Reading mutations in a minibinder against a bacterial dehydratase

The starting design was a 63-residue minibinder modelled against 4a-hydroxytetrahydrobiopterin dehydratase from Pseudomonadota. It laid its third strand alongside a strand of the target and rested its helix against the neighbouring target helix. All structures and outcomes here were computed, so each verdict on binding reflects a prediction and no measurement.

Target sequence: MAIEKLNQIEVDGWECRKLPPQLTRRFDFGSYSQTRSFLDDLADLSEAIGNYPNLHFAKEFVTVTISAADDGPLQESEVEFATQVNDLAAKYS

Starting design: NNPENIIRIRVELPGGITVEIVLDKRTVEVTFTVRRKSRFDSKRARRRIRRFMMVFIQLLYAD

Predicted complex (target, then binder):
């Protein structure tokens, strides 16, 4: 039996899933331009961190799903990443 | 009919990294996925993945 390292993960606005371990949140934007700017910022953040989330997006929304870079258990770095994504999105809301 | 509505691009990168981009032309929705076998620390790999992401985001808006 595996022991989960982050059993009580709470990140504002994010759903924590366990099978597979991941954090997911949908962000809605008021315009195409805001969505594009968020995606640009997210790409920069992802490169800096070295973790690329799964993205599902269209003109006015982005659903971001963060998992560990090696598909392992979530660590503190993934929690911090989700918090930073919240900060990016807040710039355009 | 379904293949004509779905554009799928899959790229295999060194180090066991797979990047997949799927566009559904009916809904204009995009899925961007990176799969890898381990954590990677290479700045070159990070830059290549980011460049791939940025190019596709720009293509979505250029259409």
């Amino acid at each position: 039996m595996a022991i989960e390292k982050l059993n009580q993960i709470e990140v504002d606005g994010w759903e924590c899933r366990k099978l597979p371990p991941q954090l997911t949140r949908r962000f809605d934007f008021g315009s195409y331009s805001q969505t594009r700017s968020f995606l640009d910022d997210l790409a920069d953040l992802s490169e800096a961190i070295g973790n690329y989330p799964n993205l599902h997006f269209a003109k006015e929304f982005v659903t971001v799903t963060i998992s560990a870079a090696d598909d392992g258990p979530l660590q503190e770095s993934e929690v911090e990443f989700a918090t930073q994504v919240n900060d990016l999105a807040a710039k355009y809301s | 009919n379904n293949p004509e509505n779905i554009i799928r691009i899959r790229v295999e990168l060194p180090g066991g990294i797979t990047v997949e981009i799927v566009l559904d032309k009916r809904t204009v929705e995009v899925t961007f996925t990176v799969r890898r076998k381990s954590r990677f620390d290479s700045k070159r790999a990070r830059r290549r993945i980011r460049r791939f992401m940025m190019v596709f985001i720009q293509l979505l808006y250029a259409d």

On the binder's strand, Val30 and Phe32 made backbone hydrogen bonds with target Phe57 and Leu55, and Glu29 hydrogen bonded to target His56. In the following loop, binder Arg39 formed salt bridges with target Asp70 and Glu78. Along the binder's helix, Arg46 and Arg50 met the acidic region around target Glu47, Met53 lay against target Ala43 and Leu55, and Ile57, Leu60 and Tyr61 covered a patch that included target Tyr32, Leu39 and Phe57. This was the first working design, the reference against which mutants were judged.

Predicted binding by the Phe40His/Tyr61Ala mutant resembled that of the working design. Binder position 40, in the loop, had no lasting contact with the target as either residue. Near the end of the helix, Tyr61 had leaned on target Tyr32 and Arg36 and hydrogen bonded to the latter's backbone. Alanine kept only the Tyr32 contact, suggesting that the ring's other interactions contributed little.

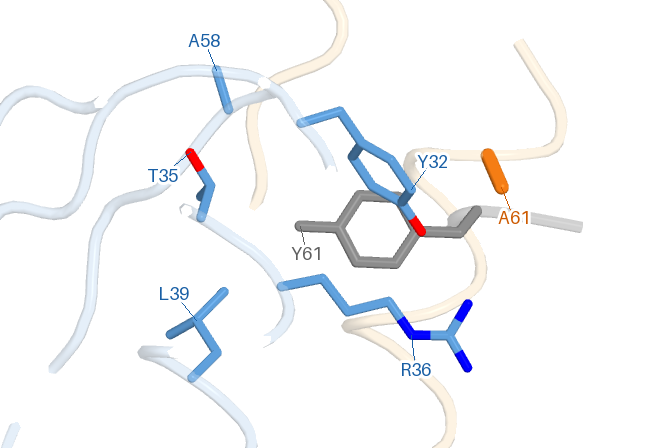
Tyr61Ala near target Tyr32 and Arg36, with the old side chain in gray, the new one in orange and target residues in blue. Throughout, dashed lines are the polar contacts of just the one model drawn; a bond that most other predictions lack is treated as absent in the text.

Introducing Arg39Glu/Arg50Glu into the binder decreased its predicted affinity. In the loop, Glu39 lost the salt bridges to target Asp70 and Glu78. In the helix, Glu50 still touched target Ala43 but placed a negative charge beside Asp44 and Glu47, the target acids that arginine had paired with. Repulsion was a plausible cause, although the two charge reversals were not tested separately.

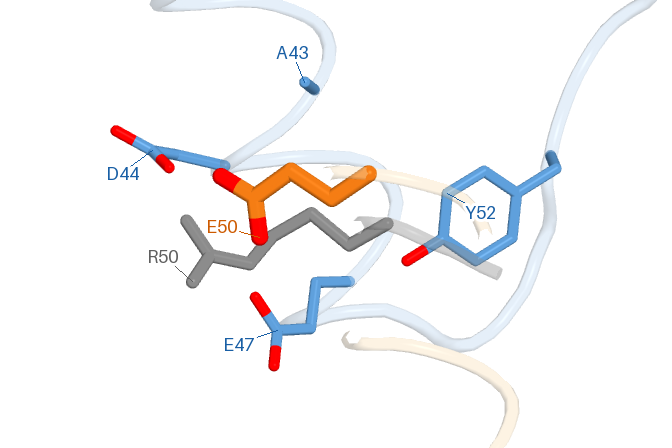
Arg50Glu with target Ala43, Asp44, Glu47 and Tyr52.

The Val30Lys/Arg46Phe mutant looked like a large step backward in the model. Lys30 preserved the strand pairing with target Phe57, but set a charged side chain against that aromatic residue. On the helix, Phe46 rested on target Gly50 and Tyr52 while giving up arginine's contact with target Glu47 and its hydrogen bond to the Ala48 backbone. Either mismatch could have been responsible.

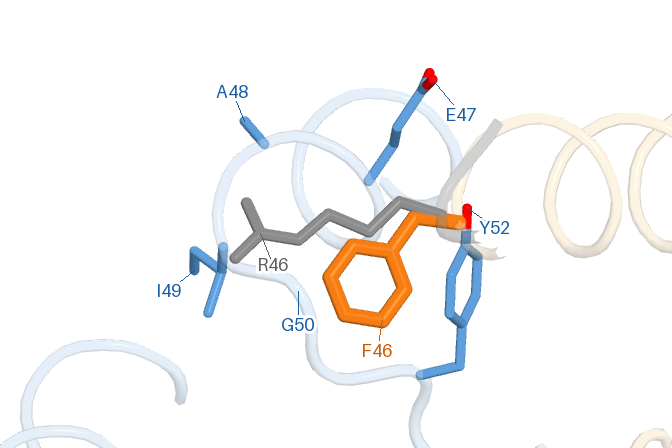
Arg46Phe with target Glu47, Ala48, Gly50 and Tyr52.

Set against the working design, Arg39Gly/Tyr61Val was about equal in predicted binding. Glycine removed the loop's salt bridges to target Asp70 and Glu78, and Val61 touched only target Tyr32. Those bridges therefore seemed dispensable, which made position 50 the likelier source of trouble in the earlier double charge reversal.

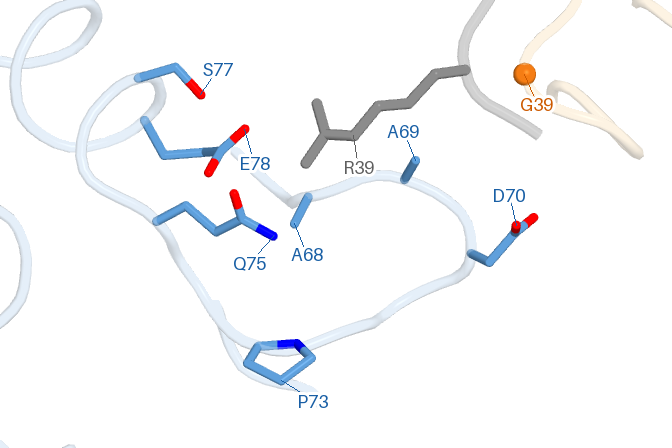
Arg39Gly with target residues including Asp70, Ser77 and Glu78.

With Thr31Ile/Met53Lys, the complex was expected to form less readily. Ile31, on the strand, made fuller contact with target His56, while binder Glu29 stopped packing there. Lys53 still reached target Leu55 but lost Ala43, and the binder loop's salt bridge to target Asp70 also disappeared. Burying an amine in methionine's nonpolar site would be costly, though the isoleucine could have contributed too.

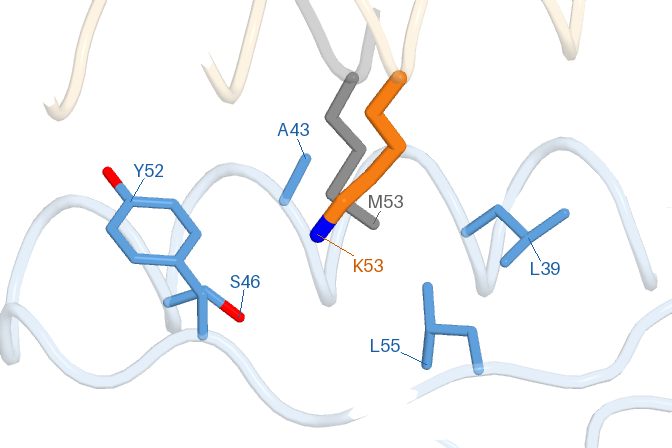
Met53Lys among target Leu39, Ala43, Tyr52 and Leu55.

Met53Trp/Tyr61Gly probably made little difference to binding, according to the model. Tryptophan kept methionine's contacts with target Ala43 and Leu55 and spread to Leu42, Ser46 and Pro53, while Gly61 only grazed target Tyr32. Elsewhere, binder Phe32 no longer packed against target Leu55. The site around position 53 apparently had room for a large, uncharged side chain, but the pair was not carried forward.

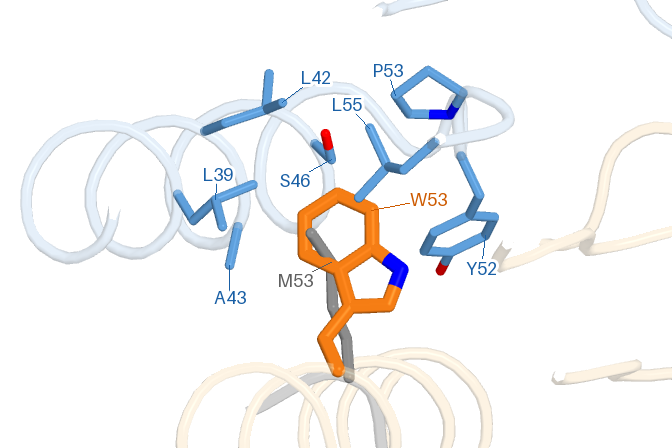
Met53Trp with target Leu42, Ala43, Ser46, Pro53 and Leu55.

Computed binding by Phe40Gln/Arg50Lys was close to that of the working design. Binder position 40 again stayed out of the interface. Lys50 retained the salt bridges with target Asp44 and Glu47 and also lay against target Tyr52. This suggested that the acidic patch needed a positive charge, with no particular demand for arginine's guanidinium group.

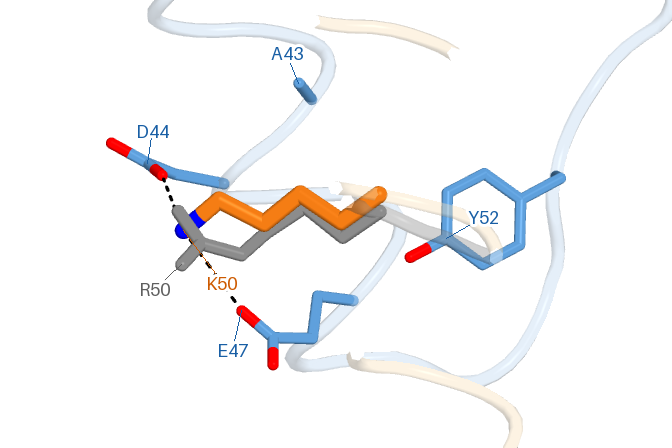
Arg50Lys beside target Ala43, Asp44, Glu47 and Tyr52.

Introducing Asp41Leu/Tyr61Gly increased the binder's predicted affinity. Asp41 had made no stable contact from the loop, whereas leucine settled against target Gly50 and Tyr52, where a nonpolar side chain could shield backbone and aromatic surface from water. Gly61 gave up most of tyrosine's contacts, and binder Ile57 gained a backbone hydrogen bond to target Tyr32. Because Tyr61Gly had already appeared in a neutral pair, leucine was the likelier contributor, though it was never tested alone. Both mutations entered the working design.

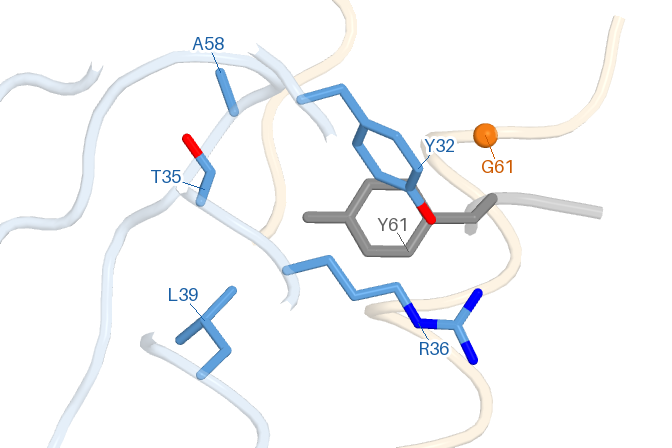
Tyr61Gly with target Tyr32, Thr35, Arg36, Leu39 and Ala58.

The Gly61Ala/Asp63Gln mutant looked like a wash in the prediction. Alanine's methyl group restored some packing against target Tyr32, and Gln63, at the binder's C terminus, brushed target Lys59 where aspartate had found no regular partner. These small additions at the edge of the interface seemed to count for little.

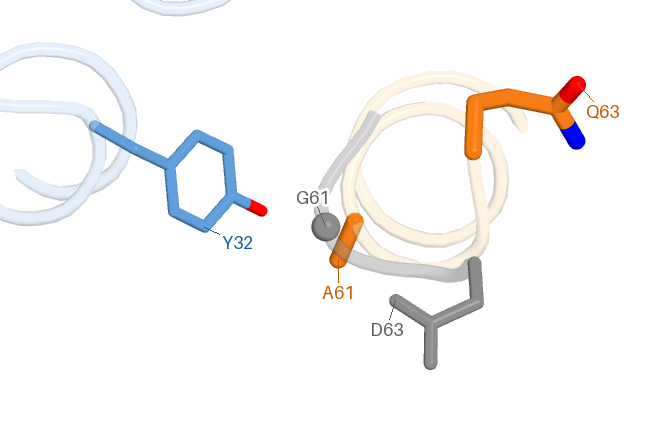
Gly61Ala/Asp63Gln with target Tyr32.

When Val28Gly/Gln58Glu was compared with the working design, its modelled binding was much the same. Strand position 28 only skimmed target Phe57 and Ala58, with or without a side chain. On the helix, Glu58 kept glutamine's contact with target Arg36 and added a salt bridge to it. A new ion pair can yield little, since both charges must give up some of their interactions with water.

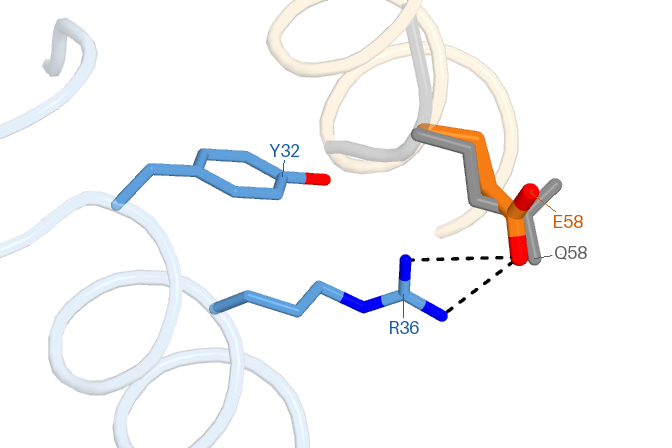
Gln58Glu with target Tyr32 and Arg36.

After Phe32Tyr/Gln58Tyr, the complex was predicted to form less readily. The binder's new Tyr32 kept the backbone pairing and packing with target Leu55, and Tyr58 remained against target Arg36. Binder Arg50 gained a salt bridge to target Asp40 but lost contact with target Tyr52. A hydroxyl at position 32 may have suited the nonpolar surroundings poorly, but the contacts gave no clear explanation.

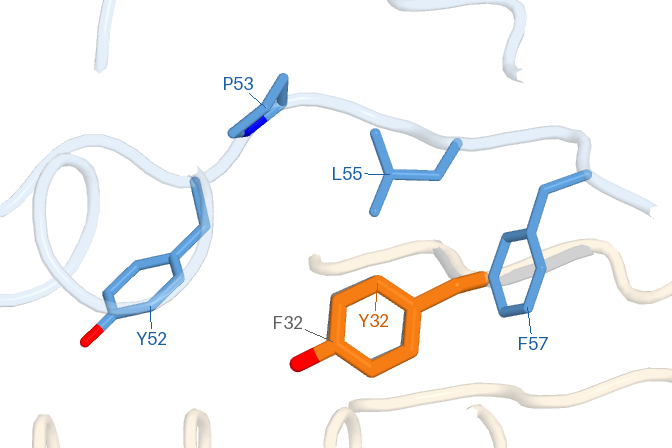
Phe32Tyr with target Tyr52, Pro53, Leu55 and Phe57.

Phe32Trp/Arg36Tyr probably had little effect on binding, judging by the prediction. Trp32 maintained the interactions with target Leu55, so size alone was unlikely to have been a problem for tyrosine there. In the loop, Tyr36 stayed against target Ala69 but lost arginine's hydrogen bonds to the target backbone at Gly50 and Ala69. The binder's helix also shed some contacts, without an evident net cost.

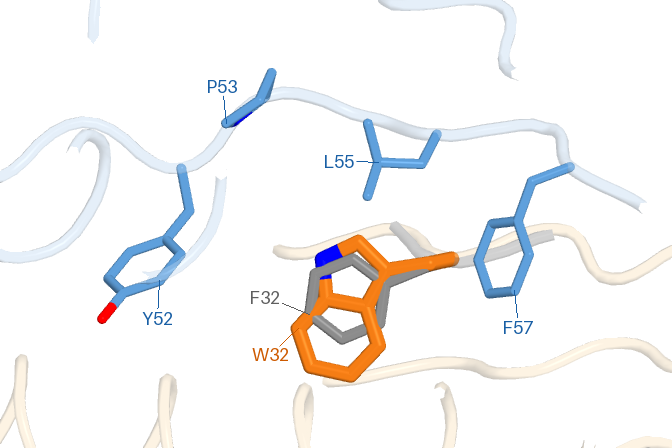
Phe32Trp with target Tyr52, Pro53, Leu55 and Phe57.

Predicted binding by Phe56Ala/Asp63Gln surpassed that of the working design. On the binder's helix, bulky Phe56 had made only marginal contact with target Phe57, yet alanine packed against it, perhaps because the smaller residue allowed a closer fit. Gln63 lightly touched target Lys59, as it had in an earlier neutral pair, which pointed toward position 56 without proving it. Binder Thr31 gained packing with target His56 and binder Arg36 a hydrogen bond to target Asn51, while binder Met54 lost its contact with target Asp40 and Ile57 its bond to target Tyr32. Both mutations were carried forward.

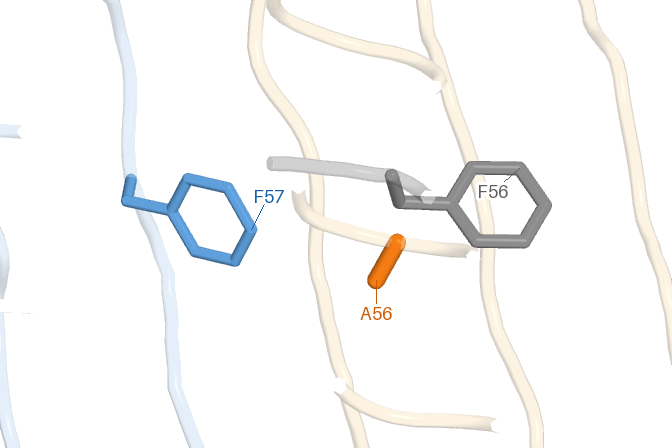
Phe56Ala beside target Phe57.

Introducing Glu29Gln/Thr31Lys left predicted affinity essentially unchanged. Gln29 reproduced glutamate's hydrogen bond to target His56 and its packing against His56 and Phe61, so a negative charge seemed unnecessary at this strand position. Lys31 lay against the same target histidine, as threonine had.

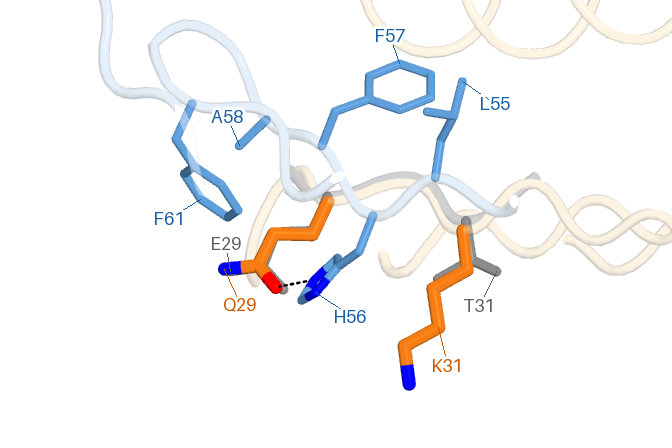
Glu29Gln/Thr31Lys with target residues including His56 and Phe61.

The Leu41Tyr/Arg46Val mutant looked like a draw in the model. Tyr41 kept contact with target Gly50 and exchanged target Tyr52 for Asn51. Val46 lost arginine's hydrogen bonds to the target backbone at Glu47 and Ala48, but packed against Glu47 and Tyr52. Arginine thus appeared replaceable here, and its lost bonds alone were unlikely to explain the Val30Lys/Arg46Phe result.

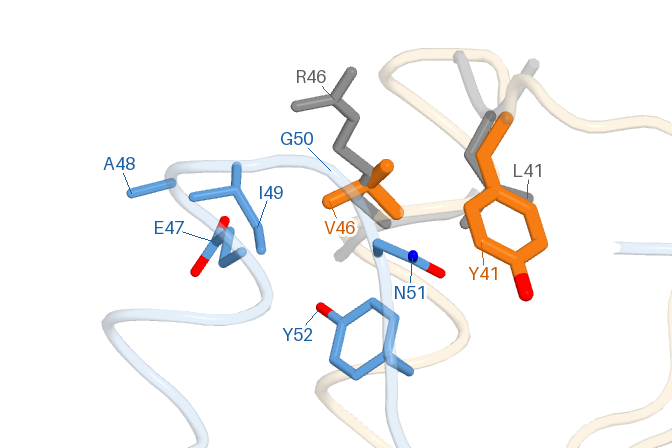
Leu41Tyr/Arg46Val with the target stretch from Glu47 to Tyr52.

Set beside the working design, Val30Met/Gln63Glu was hard to tell apart in computed binding. Met30 kept both the backbone pairing and the packing with target Phe57. Glu63 remained at the fringe of target Lys59 and formed no salt bridge, despite the opposite charges. Some packing elsewhere slipped, including that of binder Ala56 against target Phe57, so that particular contact did not seem essential.

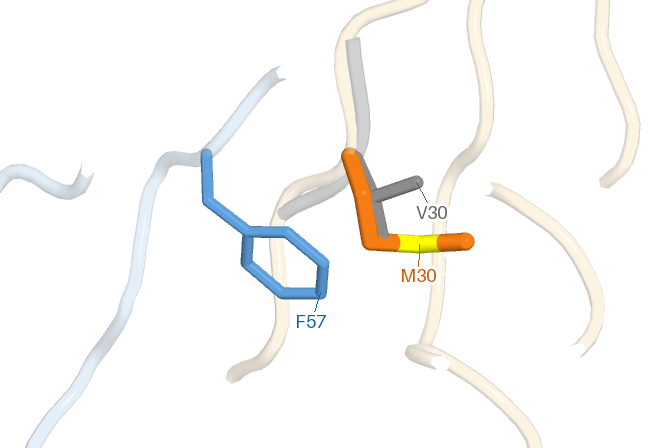
Val30Met beside target Phe57.

With Arg36Pro/Phe52Leu, the complex was expected to form about as readily as before. Proline abandoned the loop arginine's contacts with target Gly50, Asn51 and Ala69. The adjacent binder Lys37, however, picked up hydrogen bonds to target Tyr52, Asn54 and Asp70, which may have compensated. Position 52 on the binder's helix made no persistent target contact as either residue.

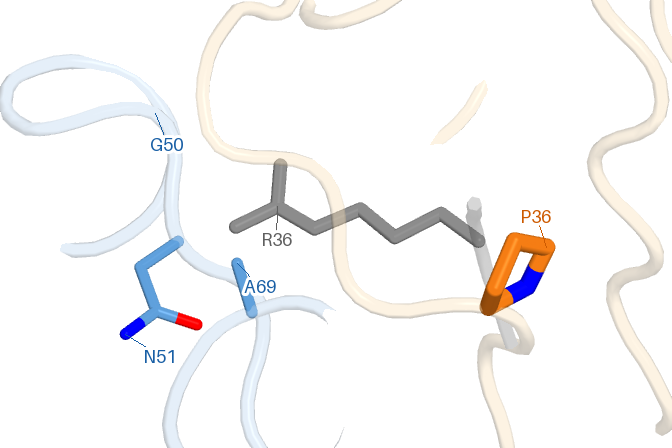
Arg36Pro with target Gly50, Asn51 and Ala69.

Val30Leu/Arg50Lys probably made no real difference to binding, by the model's estimate. Leucine was another nonpolar residue able to sit against target Phe57 with the strand pairing intact. Lys50 once more bridged target Asp44 and Glu47, supporting the view that either basic side chain could serve.

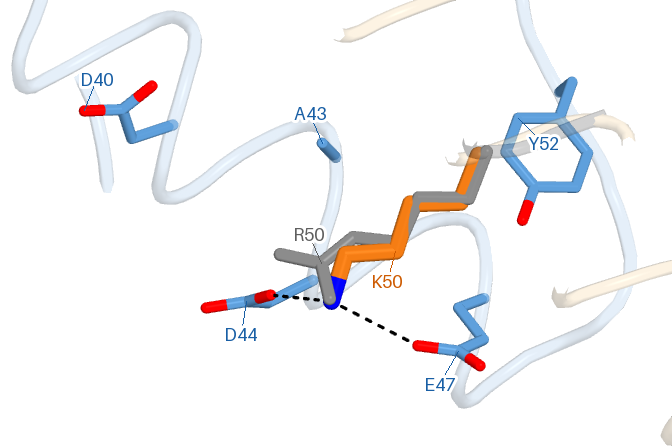
Arg50Lys with target Asp40, Ala43, Asp44, Glu47 and Tyr52.

Predicted binding by Arg50Val/Ala56Tyr trailed that of the working design by a wide margin. Val50 still touched target Glu47 and Tyr52 but could form no salt bridges. Tyr56, like the original phenylalanine, scarcely engaged target Phe57, and binder Leu41 and Met53 lost their respective contacts with target Gly50 and Leu42. Both the missing charge and the restored bulk fitted earlier trends, and their effects could not be separated.

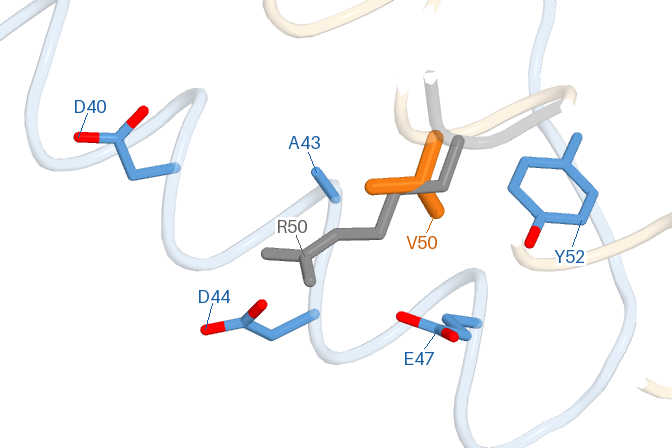
Arg50Val with target Asp40, Ala43, Asp44, Glu47 and Tyr52.

The best design overall carried Asp41Leu/Phe56Ala/Tyr61Gly/Asp63Gln. Its predicted binding was far better than that of the starting design, and its interface was modelled with confidence.

Final design: NNPENIIRIRVELPGGITVEIVLDKRTVEVTFTVRRKSRFLSKRARRRIRRFMMVAIQLLGAQ

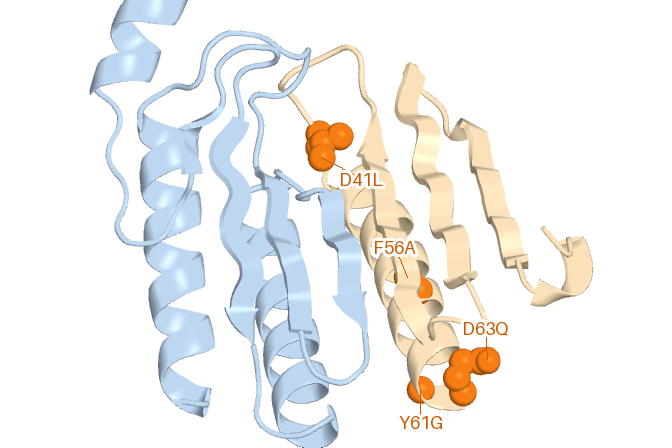
The whole final complex, with the target in pale blue, the binder in pale orange and side chains that differ from the start as orange spheres.

Taken together, the predictions favored a binder whose strand paired with target Phe57 and Leu55 through positions 30 and 32. Valine, leucine or methionine suited the first, and phenylalanine or tryptophan the second. On the binder's helix, they favored arginine or lysine at 50 to meet target Asp44 and Glu47, and a large nonpolar residue at 53 against target Ala43 and Leu55. They also favored designs with a small residue at 56 beside target Phe57, and leucine or tyrosine at loop position 41 over target Gly50. Binder positions 36, 39, 40, 61 and 63 appeared more forgiving.

The changes to avoid, each inferred from paired mutations, were loss or reversal of the positive charge at binder position 50, lysine at the nonpolar positions 30 and 53, and a bulky ring at 56. Phenylalanine at 46, isoleucine at 31 and tyrosine at 32 or 58 also warranted caution, having appeared only in mutants predicted to bind less well.